User: The target is the flagellar protein FliJ from Alphaproteobacteria: MAKSLHTLIRLHQHRVDEKRRELGGMLAVVSDLERQAAALEDKIIKEQCIAKSSPDLAGILYGNFAAHSILRREQFAAAIREMEEKLVIAQGEIREEYRGLKGFELTQEARDLAVSLEQSRSEQAVLDEIGMNAHLQKKIKETL

The starting design is a 67-residue minibinder: SESDEKTVSVMEEQFRNPDPRLLGEKVKLIRSGLLPREAIRELIKRAKKYPAKEVKDFIKALEEILA

Computed backbone of the complex, before any changes:
């Protein structure tokens, strides 16, 4: 069902806002995963320092820690890649909605300008007609 | 909006330990329409409080989007 241009602009603005909320949520998830990955890297550095400072059984304990840390690092990287793929898709969707919204807004602006110009042209034509009639009446009186 | 404010706040946390790769990805999202122009201006205002070069580069990129 076709709607007025104003209604279409409002509908598409709501759609853009909805897509922005979805992207913002995805961004928050990615930021949290990135924070956790950075914390893991810091912990790996600290455990390496501890292993160097306490060489007794630290080598065996660090070996187990390192194996689990490699798995965790890979898990964060995979989750981040998956979210980034979803973000690319969502970027395309919001880009299209935003482009459509700008198109409707520009069309509305052009229509408003055209209406304004036609009103001005009509008003000038009425003023020209009034002047012409006054001039004509003056001429008629002068010949009498 | 509330959602746009939350997104700006999430991005601001990243200015404390800025990573140029991660900030570059955020510029791409903003260029795609992630935030309305007013939220981009607010994000720039907040970013100016952080002296790091990476954040200054981010500000420049956002100003180009608004231009």
């Amino acid at each position: 069902m076709a709607k007025s241009l104003h209604t279409l602009i409002r509908l598409h603005q709501h759609r853009v806002d909805e897509k922005r909320r979805e992207l913002g949520g995805m961004l928050a998830v990615v930021s949290d995963l990135e924070r956790q990955a950075a914390a893991l890297e810091d912990k790996i550095i600290k455990e390496q320092c501890i292993a160097k400072s306490s060489p007794d059984l630290a080598g065996i304990l660090y070996g187990n820690f390192a194996a689990h840390s490699i798995l965790r690092r890979e898990q964060f990287a995979a989750a981040i890649r998956e979210m980034e793929e979803k973000l690319v898709i969502a970027q395309g969707e919001i880009r299209e909605e935003y482009r459509g919204l700008k198109g409707f807004e520009l069309t509305q602006e052009a229509r408003d300008l055209a209406v304004s110009l036609e009103q001005s042209r009509s008003e000038q034509a009425v003023l020209d007609e009034i002047g012409m009639n006054a001039h004509l009446q003056k001429k008629i009186k002068e010949t009498l | 909006s509330e959602s746009d404010e939350k997104t700006v706040s999430v991005m601001e946390e990243q200015f404390r330990n800025p990573d140029p790769r991660l900030l570059g990805e955020k510029v791409k999202l903003i260029r795609s329409g992630l935030l309305p122009r007013e939220a981009i201006r607010e994000l720039i205002k907040r970013a100016k409080k952080y002296p790091a070069k990476e954040v200054k580069d981010f500000i420049k990129a956002l100003e180009e989007i608004l231009a």

How does it sit on the target?

Expert: Its placement is uncertain, as the prediction settles on no reliable arrangement of the pair. All structures and binding effects here come from computation, not measurement.

User: Each step alters the best design so far, the template. What does K28N do?

Expert: Predicted affinity rises, and this variant becomes the template. The binder now takes a defined position, with Asn28, in its second helix, making a backbone hydrogen bond to target Gln91. Since that bond involves backbone, removing lysine's long, charged side chain may matter more than adding the amide.

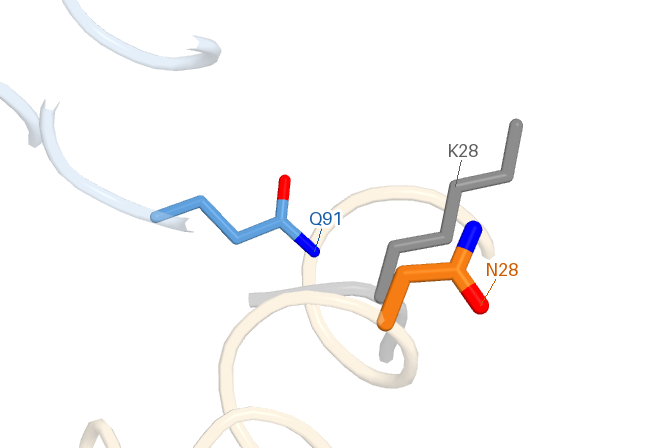
K28N is shown beside target Gln91, with the old side chain gray, the new one orange and the target's residues blue. Throughout, dashed lines are the polar contacts of just the one model drawn; only those that persist from model to model count as bonds in the text.

User: What about P36D?

Expert: Predicted affinity falls sharply. Pro36, in the binder's loop, rests against target Arg20, and with aspartate the binder has no dependable placement. An acid could in principle pair with arginine, so proline's rigidity or packing probably counts for more.

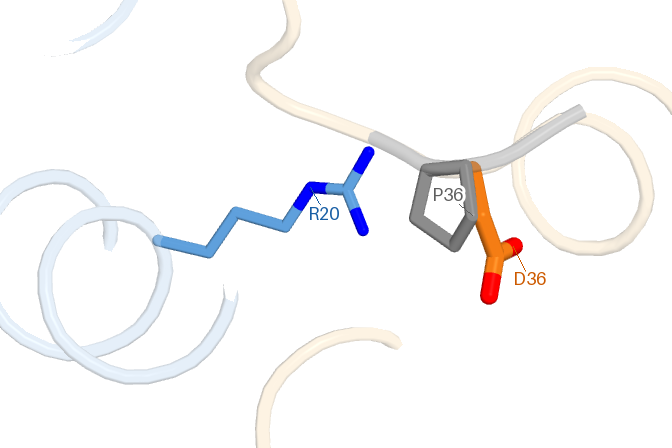
P36D is shown with target Arg20.

User: And L22D with K26V?

Expert: The pair brings a large fall in predicted affinity. In the template's second helix, Leu22 lies against target Glu34 and Lys26 against target Leu27; the variant cannot be placed reliably. Asp22 may repel Glu34, but this step cannot separate the two substitutions.

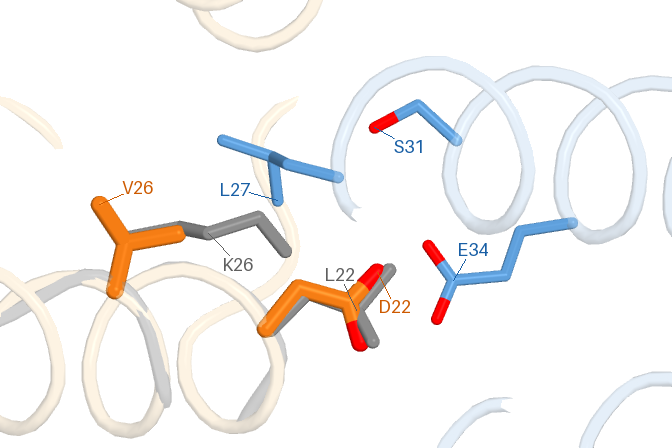
L22D and K26V are laid onto the template's pose, with target Leu27, Ser31 and Glu34.

User: How does L22R fare?

Expert: Predicted affinity rises greatly, and Arg22 joins the template. Where leucine only leaned on target Glu34, arginine forms a salt bridge, so complementary charge is the likely reason. The binder's first helix gains contacts too: Val10 meets target Leu27, and Glu13 hydrogen-bonds to target Ser31.

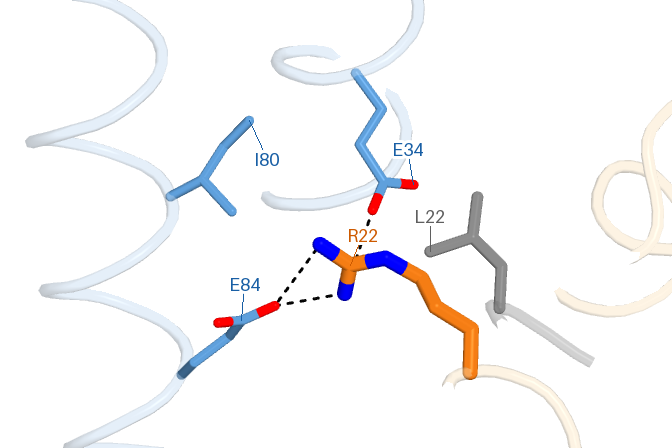
L22R is shown with target Glu34, Ile80 and Glu84.

User: What happens with G33M?

Expert: There is a steep fall in predicted affinity. Gly33, in the binder's loop, makes a backbone hydrogen bond to target Arg20, whereas methionine lies against target Leu23. Binder Leu34 shifts from Leu23 to target Tyr98, and Asn28 loses its bond to target Gln91. Glycine may permit a loop shape that larger residues disturb.

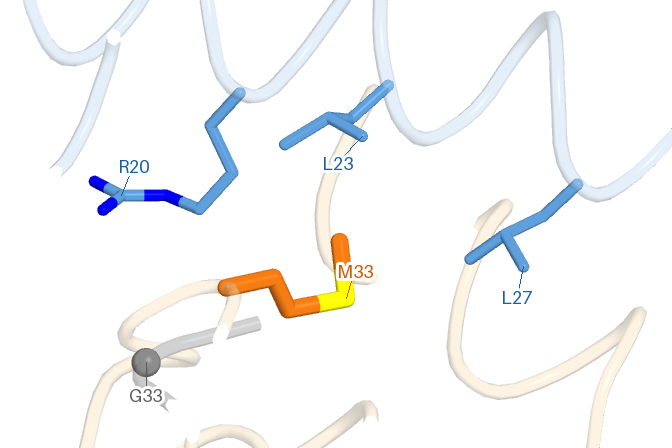
G33M is shown with target Arg20, Leu23 and Leu27, the old binder laid onto the new pose.

User: And S32K?

Expert: Predicted affinity falls a long way. Ser32, in the binder's second helix, hydrogen-bonds to target Gln91 and Arg95 and nestles against the latter. Lysine leaves the docking uncertain, plausibly because it brings length and positive charge next to an arginine.

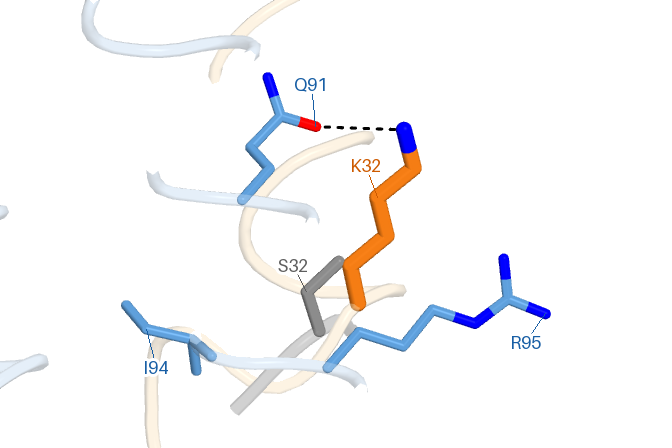
S32K is shown with target Gln91, Ile94 and Arg95.

User: What does R31V do?

Expert: It makes predicted affinity fall heavily. Arg31, in the binder's second helix, only grazes target Tyr98, and valine keeps no consistent contact. So small a change in contacts does not explain the loss.

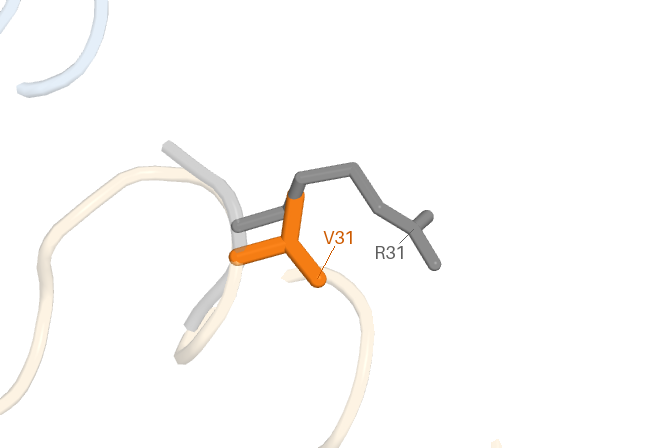
R31V is shown with no target residue near enough to draw.

User: How about S32A?

Expert: Predicted affinity falls, though less than with lysine. Alanine still fits against target Gln91 and Arg95, and binder Arg22 adds packing with target Glu34, but serine's hydrogen bonds are gone. The two variants suggest that both small size and the hydroxyl matter here.

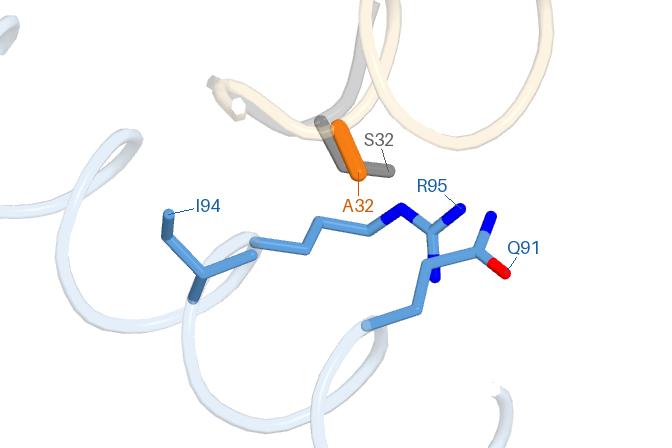
S32A is shown with target Gln91, Ile94 and Arg95.

User: And L35A?

Expert: A large fall in predicted affinity follows. Leu35, in the binder's loop, merely brushes target Arg20, yet with alanine no clear binding arrangement emerges. The leucine may support the loop's own shape, which its target contacts cannot show.

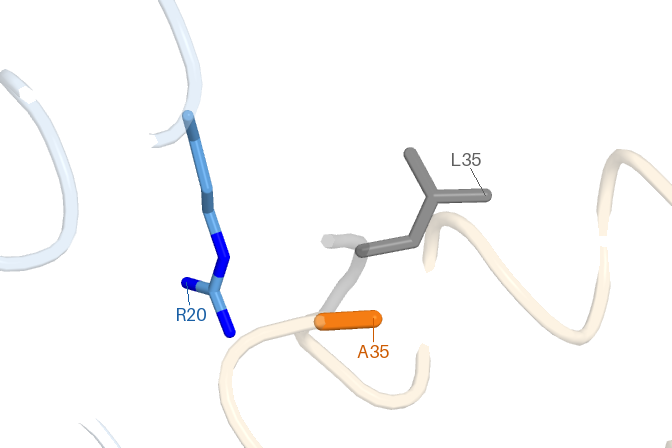
L35A is laid onto the template's pose, beside target Arg20.

User: What comes of S3W?

Expert: Predicted affinity falls steeply. Ser3, in the binder's first helix, hardly reaches target Arg21, while tryptophan presses against that residue and target Gly25. The added contact does not account for the result, though the bulky ring might hinder how the helix settles.

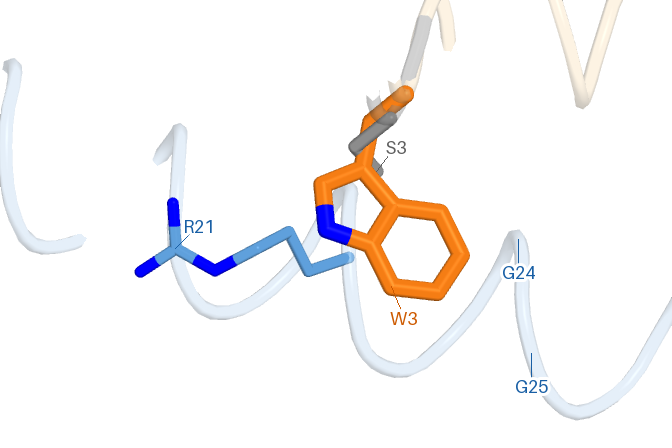
S3W is shown with target Arg21, Gly24 and Gly25.

User: What about E25Q with K26Y?

Expert: Predicted affinity rises, and both second-helix substitutions enter the template. Binder Glu25 sits near the similarly charged target Glu84; glutamine hydrogen-bonds to it instead, and binder Arg21 gains a salt bridge to it. Tyr26 lies against target Leu27, as lysine does. Relief of repulsion and aromatic packing could each help, but neither substitution is tested alone.

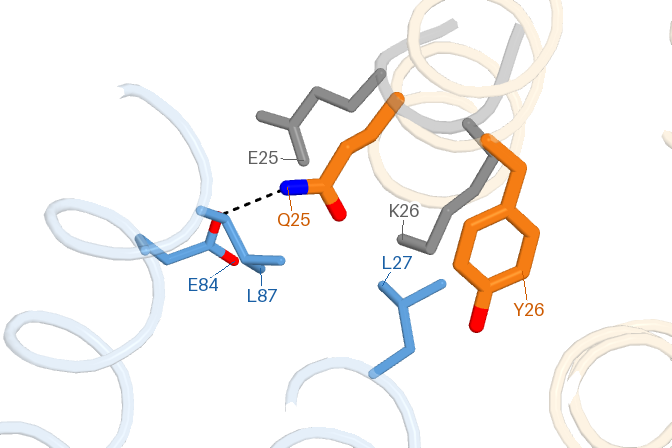
E25Q and K26Y are shown with target Leu27, Glu84 and Leu87.

User: And R21K with L34W?

Expert: Together they make predicted affinity fall sharply. In the binder's second helix, Lys21 fails to keep arginine's salt bridge to target Glu84. In the loop, Trp34 retains leucine's backbone bond to target Arg20 and contact with Leu23, adding a hydrogen bond to Arg20's backbone and packing against Arg20, Gly24 and Leu27.

Binder Met11 gains contact with target Leu27, but binder Thr7, Gln25 and Leu29 lose their respective contacts with Gly24, Glu84 and Leu27. The missing bridge, the larger ring or both could be responsible.

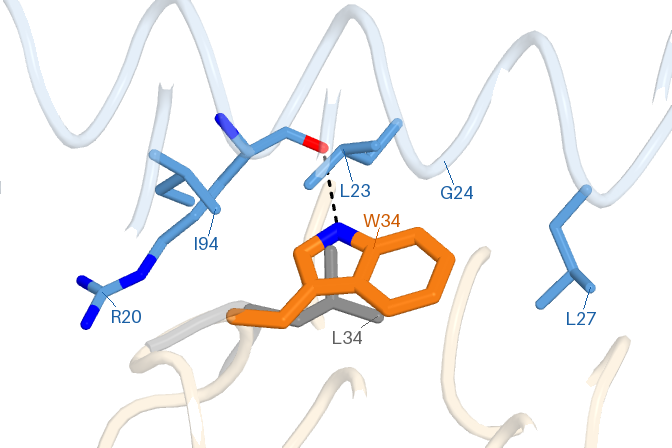
L34W is shown with target Arg20, Leu23, Gly24, Leu27 and Ile94.

User: How do Q25V and G33M fare together?

Expert: Predicted affinity falls far below the template's. There, binder Gln25 bonds to target Glu84 and Gly33 to target Arg20; the variant has no trustworthy placement. G33M is damaging alone in an earlier template and may suffice here, so valine's effect is unknown.

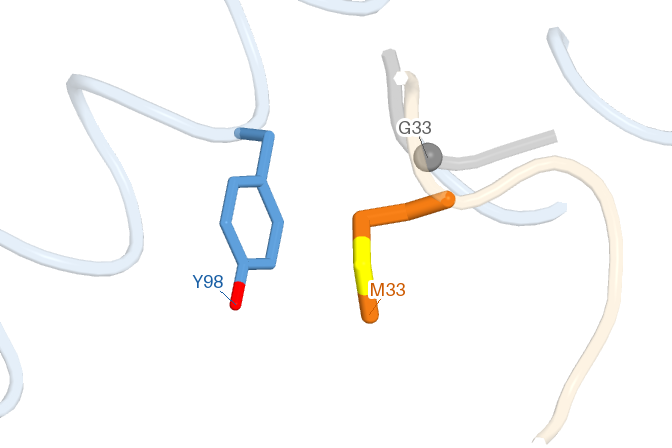
G33M is shown with target Tyr98.

User: What about T7V with E13G?

Expert: Predicted affinity holds about level, and the template stays. In the binder's first helix, Thr7 sits against target Gly24, while valine only skims Gly24 and Leu27. Glycine gives up Glu13's hydrogen bond to target Ser31 and salt bridge to Arg35, and binder Gln25 loses its bond to Glu84. These contacts seem dispensable, unless the substitutions offset each other.

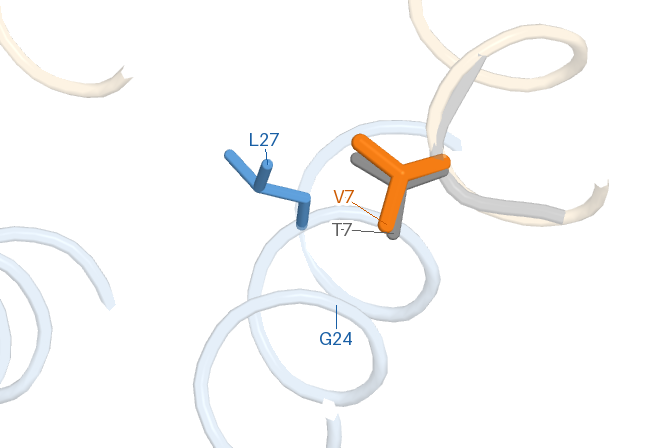
T7V is shown with target Gly24 and Leu27.

User: And E13P?

Expert: Little changes in predicted affinity, so Glu13 is kept. Proline also forfeits the links to target Ser31 and Arg35, which supports the inference that they contribute little.

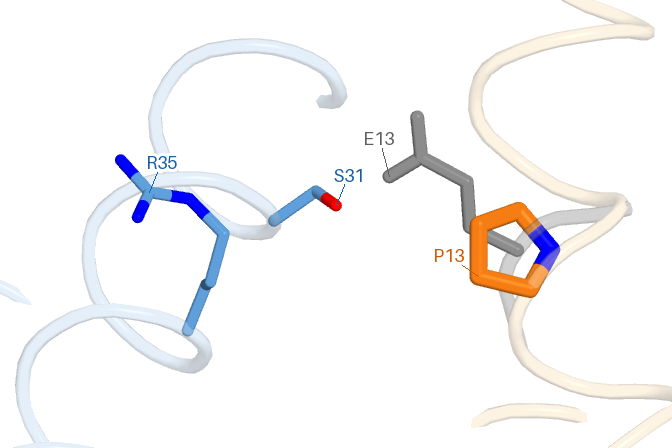
E13P is shown with target Ser31 and Arg35.

User: What does M11Y do?

Expert: Predicted affinity falls severely. Met11, in the binder's first helix, has only glancing contact with target Leu27, and tyrosine leaves the complex poorly defined. A rigid ring may upset packing within the binder, but the target contacts do not settle this.

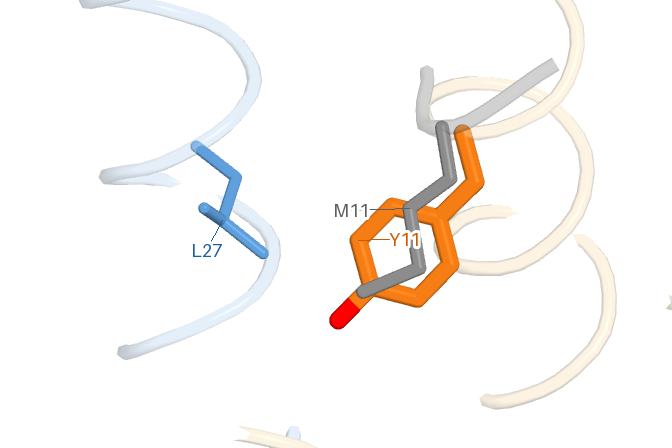
M11Y is shown with target Leu27.

User: And L29F?

Expert: Predicted affinity is essentially unchanged, and the template keeps leucine. From the second helix, Leu29 touches target Leu27 and Gln91; phenylalanine also reaches Leu23 and Leu87. Binder Leu34 gains packing with target Arg20, while Thr7 loses it with Gly24. The site appears to accept either hydrophobic side chain.

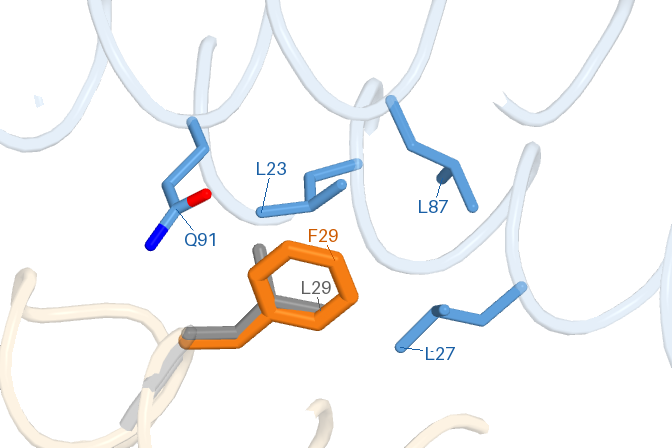
L29F is shown with target Leu23, Leu27, Leu87 and Gln91.

User: Which design comes out best overall?

Expert: The template carrying L22R, E25Q, K26Y and K28N, with a confidently modelled interface and predicted affinity far above the start's: SESDEKTVSVMEEQFRNPDPRRLGQYVNLIRSGLLPREAIRELIKRAKKYPAKEVKDFIKALEEILA

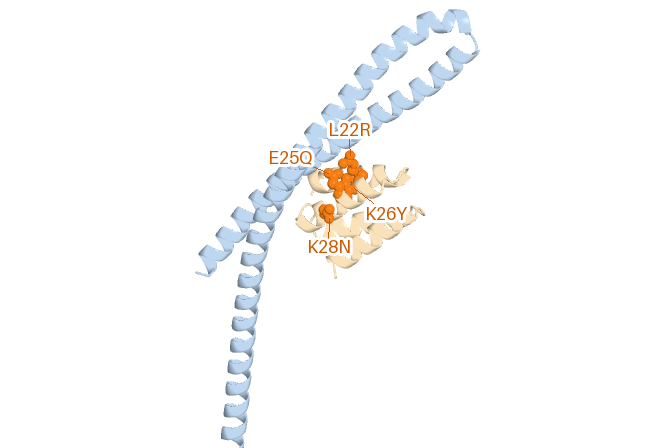
The whole final complex is shown with the target pale blue, the binder pale orange and the side chains that differ from the start as orange spheres.

User: So what does this target want from a binder?

Expert: The predictions favor an interface carried by the binder's second helix and the following loop. Facing target Glu34 and Glu84, they favor arginine at 22 and, on evidence from paired substitutions only, arginine at 21 and neutral glutamine at 25. Around target Leu27, they accommodate tyrosine at 26 and leucine or phenylalanine at 29. Near target Gln91 and Arg95, they prefer asparagine to lysine at 28, and a small, hydrogen-bonding serine at 32. Beside target Arg20, they favor keeping the loop's Gly33, Leu35 and Pro36.

They argue against acids facing the target's glutamates, lysine at 32 and added bulk at 3, 11 or 33. Extra contact alone is a poor guide to predicted affinity: binder Glu13 can lose its salt bridge at little cost, while Met11, Arg31 and Leu35 scarcely meet the target and still appear worth keeping.